Interviewer: The target is a 4Fe-4S ferredoxin-type domain-containing protein from Candidatus Bathyarchaeota archaeon: MTSEKSYILTEKCKRCEVCPPIQACPSKAFYRFDPDYPPVVDLEMCLGCGTCVETCPHKAVILKKPA

The starting antibody Fv, numbered sequentially along each chain, is: VH: EVKLLESGPGLVQPSQTLSLTCTVSGFSSIISRDSWVRQPPGKGLEWIAAIYPGDYTAYNSALKSRLSINRDTSKSQVFLKMNSLQTEDTAIYFCTRKEPLYRTEYWGPGTMVTVSS VL: DIQMTQSPPSLSASLGDKVTITCQASQDIDDLLAWYQQKPGKAPRQLIRYTSELELGTPSRFSGSGSGRDFSFSISNVASEDIASYYCLQFYDSWTFGAGTKLEIK

The predicted pose of the binder on its target:
């Protein structure tokens, strides 16, 4: 949904060397500063499209409405 | 307005390679995902392959060794190749695009591919 | 691979009926399930995504519910334009369609 944004469930993230959401995000809202940590999501750039939910092999990304 | 149109050979022989093209008209400013889905006559739907921005690709695991999906965004075309065709590959092949901005999913009308010796 | 068991394979309804179709996943798929409609001779159309979220242009008489492994799709006040086959699709891991349900109007 367009009002929803990507949220990373850090307990499910395996910190993959190649992060499919980073590669596939159409607005490039996913960034990674340190390979030992999960990526972060730029909420202003996130379209709420769900591409990252489809492409994360560990299902560490969900869509939810911001608080 | 976005429209998709599949084109392909119609009739092919077993062991040949299938090449399909999906042409997308009606410009979309951001592309999320392009996919191929097939449907054997009188049967259900089967997802085949997808290509995402950044050329991330995903394939149906049962077909993966025979498949290649590619895209030329400058020509608004999506391609599917399937090697080693068998009669069981006879189906209508659809292309579909999921746009991110309004979550709109567009489908082509499909193209029939018959694999027959 | 995730198997999707869809039932029934077919059903007949009278105009104005409420009908319900179910899908069961072989594992927990959260809410990552969609419902598609395919009218005879036409391409499929997504009606519902994330179990219960209606896509733009989907009439409110369509609904979806469920979570985890068990999902339902309902049409209230069935109309003649609802003659179609209906498919669930899981998109938790790859994509697997259910076998489909053919709706006929008697």
């Amino acid at each position: 949904m367009t009002s929803e944004k990507s949220y990373i469930l850090t307990e499910k993230c395996k910190r993959c060397e190649v992060c499919p959401p980073i590669q596939a995000c159409p607005s490039k809202a996913f960034y990674r500063f340190d390979p030992d940590y999960p990526p972060v999501v730029d909420l202003e750039m996130c379209l709420g499209c769900g591409t990252c939910v489809e492409t994360c092999p560990h299902k560490a990304v969900i869509l939810k409405k911001p608080a | 307005e976005v429209k998709l149109l599949e084109s392909g050979p119609g009739l092919v022989q077993p062991s040949q390679t299938l090449s399909l093209t999906c042409t997308v008209s009606g410009f979309s400013s951001i592309i999320s995902r392009d996919s191929w889905v097939r449907q054997p006559p009188g049967k259900g739907l089967e997802w085949i392959a997808a290509i995402y921005p950044g050329d991330y690709t995903a394939y149906n695991s049962a077909l993966k060794s025979r498949l290649s999906i590619n895209r030329d965004t400058s020509k608004s075309q999506v391609f599917l190749k399937m090697n080693s065709l068998q009669t069981e590959d006879t189906a209508i092949y659809f292309c579909t695009r999921k746009e991110p901005l309004y979550r709109t999913e567009y489908w082509g009308p499909g193209t029939m591919v018959t694999v027959s010796s | 691979d995730i198997q999707m068991t869809q039932s029934p394979p077919s059903l007949s309804a009278s105009l104005g009926d409420k009908v319900t179709i179910t899908c069961q996943a072989s594992q927990d798929i959260d809410d990552l399930l969609a419902w598609y409609q395919q009218k005879p001779g036409k391409a499929p159309r997504q009606l519902i995504r994330y179990t219960s979220e209606l896509e733009l242009g989907t009439p409110s008489r369509f609904s979806g519910s469920g979570s985890g492994r068990d999902f339902s799709f309902s049409i209230s006040n069935v109309a003649s334009e609802d003659i179609a086959s209906y498919y669930c699709l899981q998109f938790y891991d790859s994509w697997t369609f259910g076998a489909g349900t053919k709706l006929e109007i008697k």

Designer: All structures and binding effects here are computed, and none has been tested experimentally.

Interviewer: Does the first step, VH I30→L with VL W95→Y, improve complementarity with the target?

Designer: No, predicted binding worsens sharply. VH I30 only grazes target P26, and VL W95 only grazes target E54, yet the variant cannot be placed reliably. Such faint contacts don't explain the loss, and neither mutation can be singled out.

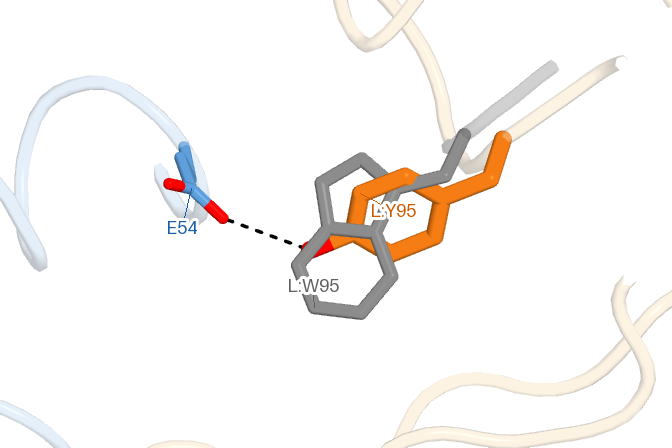
VL W95→Y beside target E54, with the old side chain gray, the new one orange and the target blue. Only one of the repeated predictions is pictured each time, with dashes for its possible hydrogen bonds; a bond that most other predictions lack is treated as absent in the text.

Interviewer: Can I order VH R33→V with VL F91→Y without worrying about losing binding?

Designer: No, binding is expected to drop steeply. VH R33 forms a salt bridge with target E54, while VL F91 just brushes target E54 and K59. No dependable pose emerges afterward. Valine cannot pair with a charge, so I suspect the lost bridge, though the mutations come together.

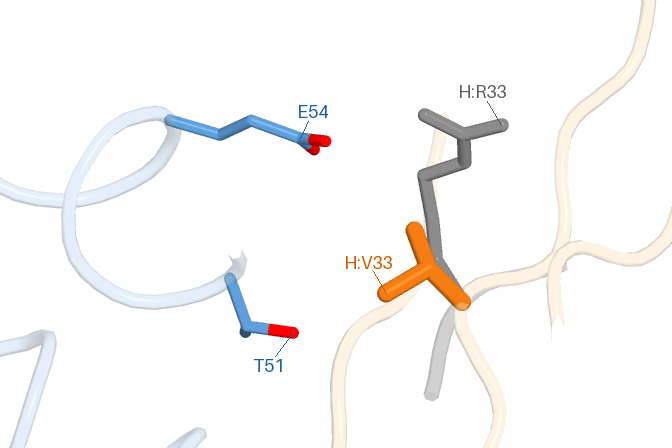
VH R33→V laid onto the parent's pose, with target T51 and E54.

Interviewer: What verdict would you give VL L32→F?

Designer: Neutral; predicted binding is about flat, so the parent stays. In CDR-L1, leucine rests against target V53, and phenylalanine reaches target K59 too. Other contacts come and go, with VH P100 losing target P26 and L47, so the changes may cancel.

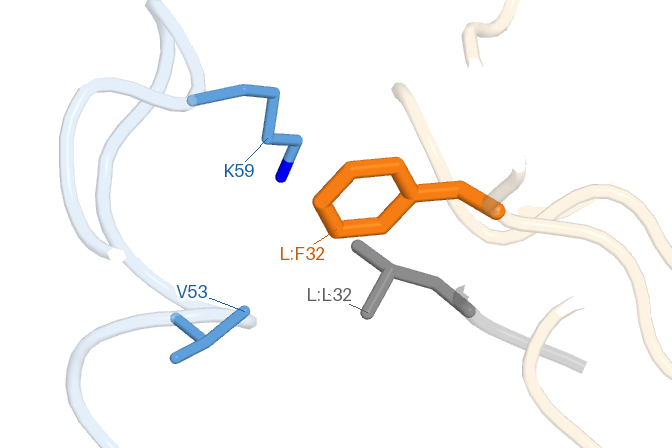
VL L32→F with target V53 and K59.

Interviewer: Would VH R33→Y tighten or loosen the grip?

Designer: Loosen it greatly in the prediction, leaving no trustworthy pose. This time the CDR-H1 arginine changes alone. Tyrosine is large and can hydrogen bond, but it lacks the positive charge that target E54 seems to need here.

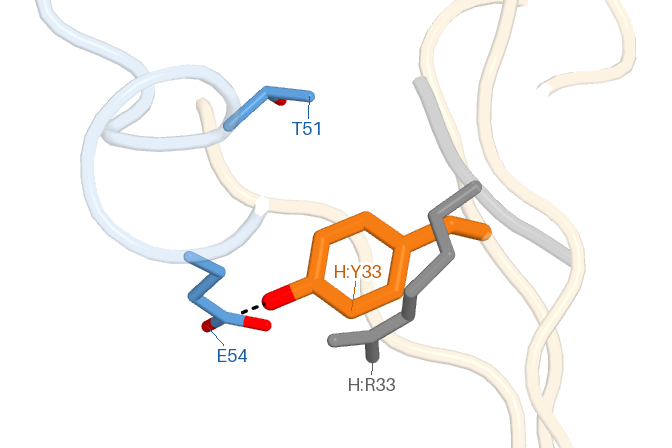
VH R33→Y with target T51 and E54.

Interviewer: True or false: relative to the parent, VH Y52→W with VL L32→F would favor binding.

Designer: True, as modelled, and this becomes the parent. In CDR-H2, tyrosine lies against target A24, T51 and T55 and hydrogen bonds to E54. Tryptophan keeps that bond while packing against target E54 and T55. VL F32 again adds target K59. Since that mutation alone is neutral, the tryptophan probably drives the gain, though the two may cooperate.

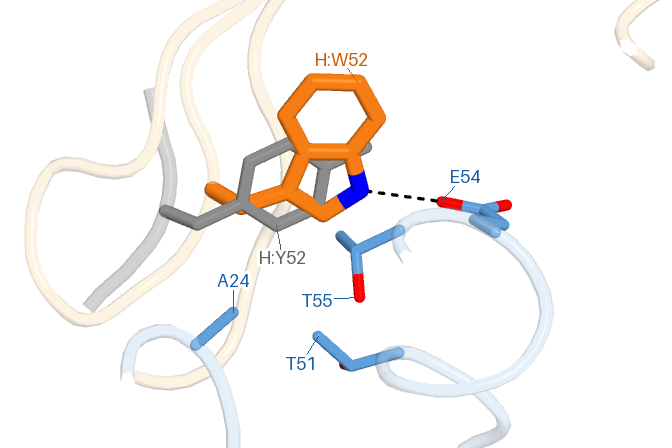
VH Y52→W with target A24, T51, E54 and T55.

Interviewer: Would you expect VH P100→F to loosen the hold?

Designer: No, it tightens the predicted hold and is carried forward. This CDR-H3 proline meets only target C49 in the parent, whereas phenylalanine spans target C49, G50, T51 and E54. Glycine leaves the backbone accessible, which may suit a broad, flat ring. VH I31 also gains target C49, and VH P53 gains target T51.

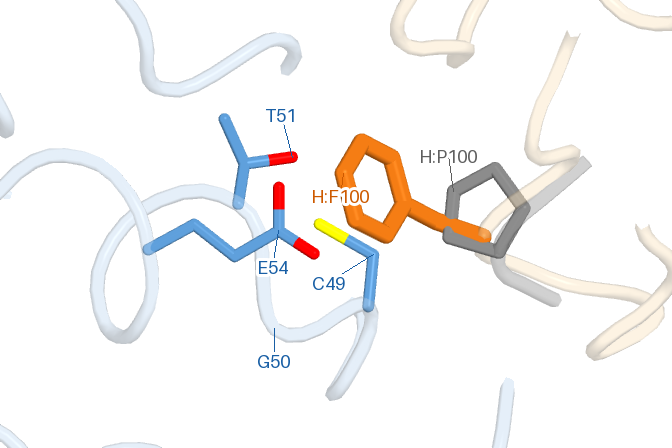
VH P100→F with target C49, G50, T51 and E54.

Interviewer: Does VH I31→E with VH L101→Y improve the fit at the interface?

Designer: No, computed binding is far worse. VH I31 sits against target P26 and C49, and VH L101 shares that cysteine. The variant has no convincing pose. A charge on this nonpolar patch could be costly, or the tyrosine could crowd it; this step cannot separate the two.

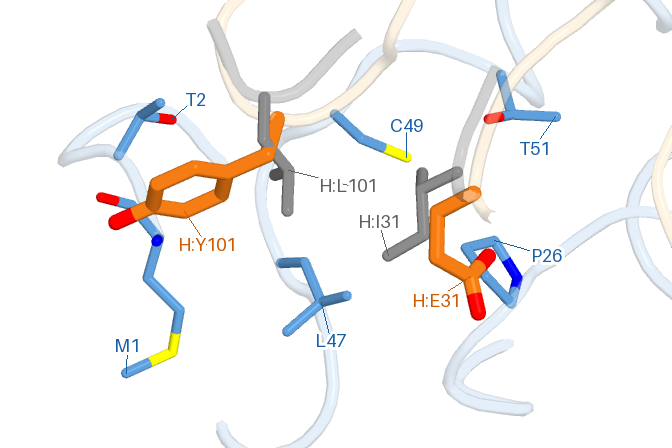
VH I31→E and VH L101→Y laid onto the parent's pose, with target M1, T2, P26, L47, C49 and T51.

Interviewer: Could I order VH K98→Y with VL D30→E without sacrificing binding?

Designer: Yes, binding is predicted to improve, and both join the parent. In CDR-H3, VH K98 has no lasting target contact, and tyrosine only skims target E54. In CDR-L1, aspartate and glutamate both form a salt bridge with target K12. The longer glutamate might reach more comfortably, but the contacts don't explain the gain.

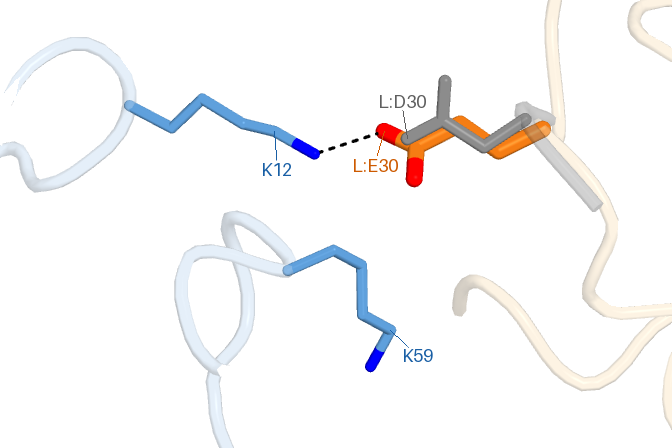
VL D30→E with target K12 and K59.

Interviewer: What is your verdict on VH R33→I?

Designer: Unfavorable; modelled binding goes far down. The salt bridge to target E54 disappears, and isoleucine finds no steady partner. The pose shifts: VH W52 trades its hydrogen bond to target E54 for one to the backbone of target T55, and VH I31 moves from target P26 and C49 to A24. The arginine appears to keep its neighbors in register.

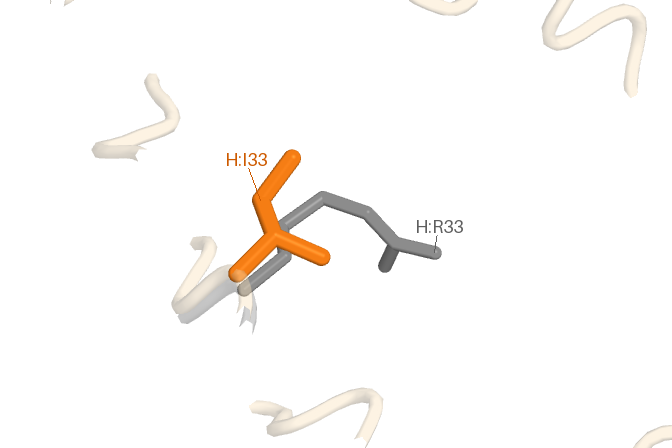
VH R33→I, with the old binder laid onto the new pose and no target residue close enough to draw.

Interviewer: Would VH Y56→G with VH Y102→R tighten or loosen the grip?

Designer: Loosen it, by prediction. VH Y56 in CDR-H2 covers target P20, Q23 and T55, while glycine scarcely reaches Q23. Neither residue at VH 102 engages the target consistently, so losing the ring at VH 56 is the likelier cause, though it isn't isolated.

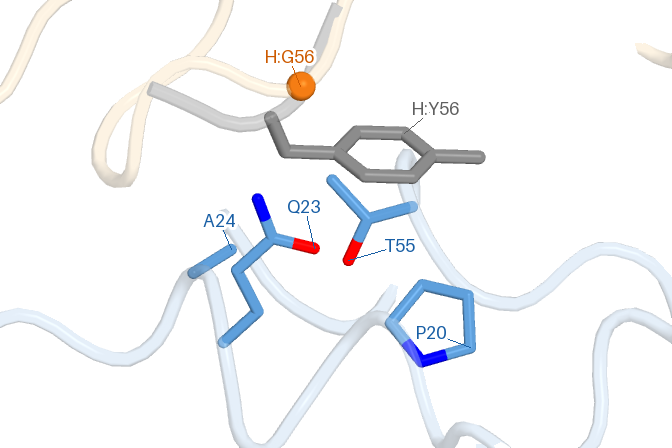
VH Y56→G with target P20, Q23, A24 and T55.

Interviewer: True or false: VH I31→P with VH F100→P would favor binding over the parent.

Designer: False; it is predicted to disfavor binding heavily. Proline at VH 31 keeps target P26 but loses C49. Proline at VH 100 keeps target C49 but gives up G50, T51 and E54. Undoing the earlier phenylalanine gain probably hurts, and the CDR-H1 proline may add to the cost.

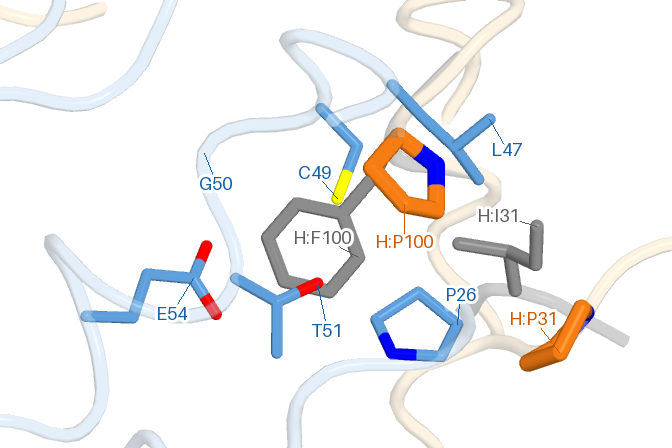
VH F100→P and VH I31→P with target P26, L47, C49, G50, T51 and E54.

Interviewer: Would you expect VH I31→V with VL Y92→F to weaken the hold?

Designer: No, the computed hold is about unchanged, and the parent stays. Valine meets target P26 and C49 as isoleucine does. In CDR-L3, phenylalanine preserves both the packing and the backbone hydrogen bond with target K59, suggesting that the tyrosine hydroxyl is dispensable.

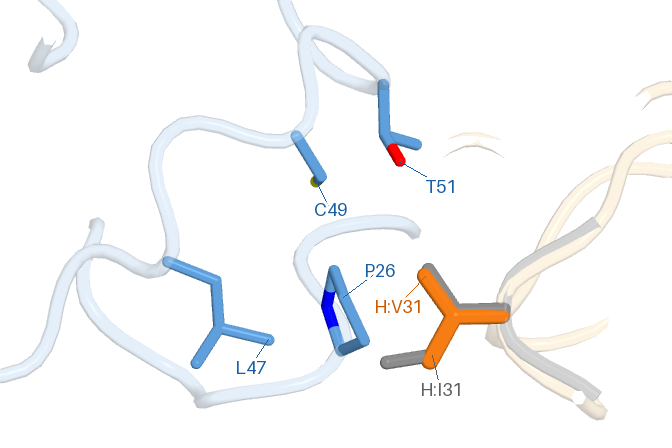
VH I31→V with target P26, L47, C49 and T51.

Interviewer: Does VL F91→H improve complementarity?

Designer: No, predicted binding is much the same, so it isn't kept. Either ring at this CDR-L3 position makes only glancing contact with target K59, which may be why the added polarity matters little. VL F32 loses target V53 without evident cost.

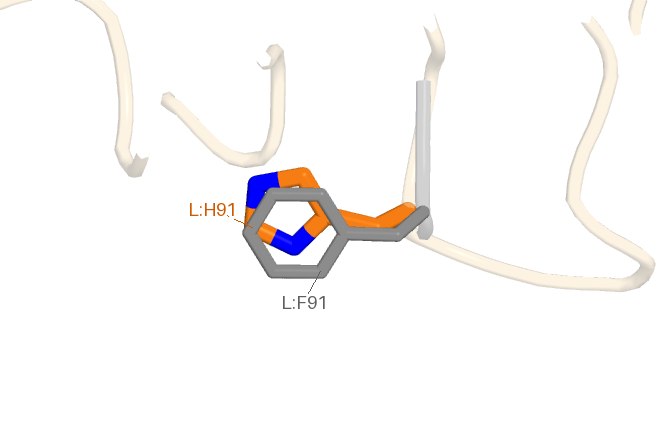
VL F91→H, with no target residue near enough to draw.

Interviewer: Can I order VL R49→G without fear of losing binding?

Designer: Yes, going by the prediction, binding should hold steady, though the parent keeps its arginine. This framework residue forms a salt bridge with target E54, and glycine makes no stable contact. Perhaps the bridge is redundant because VH R33 already pairs with that glutamate. Two bridges to one residue need not be worth the same.

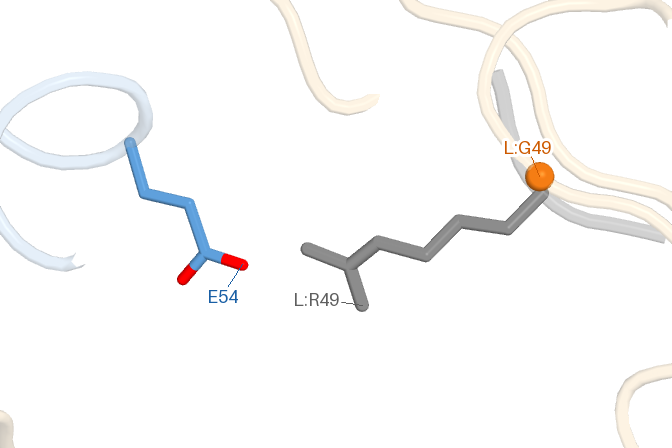
VL R49→G with target E54.

Interviewer: What verdict would you give VH I31→Y with VH L101→I?

Designer: Unfavorable; predicted binding falls a long way. Tyrosine at VH 31 keeps target P26 but swaps C49 for L47. At VH 101, leucine's contacts with target M1 and C49 give way to isoleucine's with target L47. Both leave the cysteine, suggesting that shape matters here as well as hydrophobicity, but either mutation could be responsible.

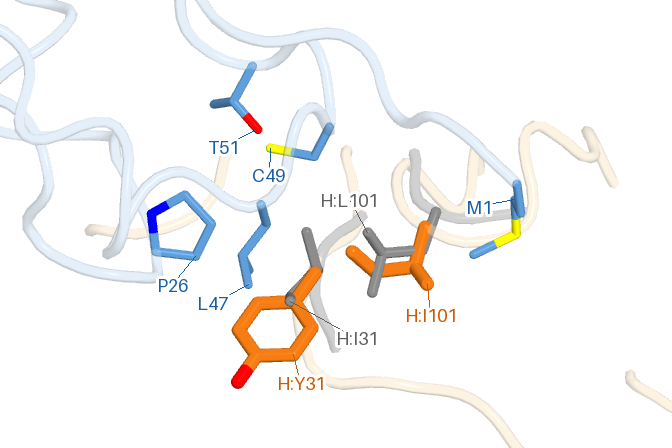
VH I31→Y and VH L101→I with target M1, P26, L47, C49 and T51.

Interviewer: Which design comes out best overall?

Designer: The one carrying VH Y52→W, K98→Y and P100→F with VL D30→E and L32→F. It is predicted to bind far better than the start, with a confidently modelled interface: VH: EVKLLESGPGLVQPSQTLSLTCTVSGFSSIISRDSWVRQPPGKGLEWIAAIWPGDYTAYNSALKSRLSINRDTSKSQVFLKMNSLQTEDTAIYFCTRYEFLYRTEYWGPGTMVTVSS VL: DIQMTQSPPSLSASLGDKVTITCQASQDIEDFLAWYQQKPGKAPRQLIRYTSELELGTPSRFSGSGSGRDFSFSISNVASEDIASYYCLQFYDSWTFGAGTKLEIK

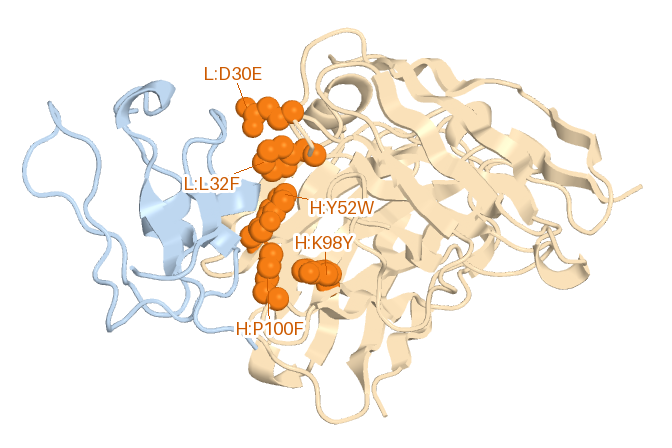
The whole final complex, with the target pale blue, the binder pale orange and side chains that differ from the start as orange spheres.

Interviewer: So what does this target want from a binder?

Designer: The predictions favor an interface built around target E54, with arginine at VH 33 for the salt bridge and tryptophan at VH 52 for hydrogen bonding and packing. They favor phenylalanine at VH 100 across target C49 to T51, tyrosine at VH 56 over target P20, Q23 and T55, and aliphatic side chains against target C49: isoleucine or valine at VH 31, and leucine at VH 101.

On the light chain, the favored design pairs glutamate at VL 30 with target K12 and sets aromatic rings at VL 32 and 92 against target K59. VL 49 and 91 each tolerate the single mutation tried there.

Above all, the predictions argue against replacing VH R33. Less certainly, because the mutations come in pairs, they discourage stripping the ring from VH 56, putting glutamate, proline or tyrosine at VH 31, reshaping VH L101, or changing VH I30 and VL W95 together.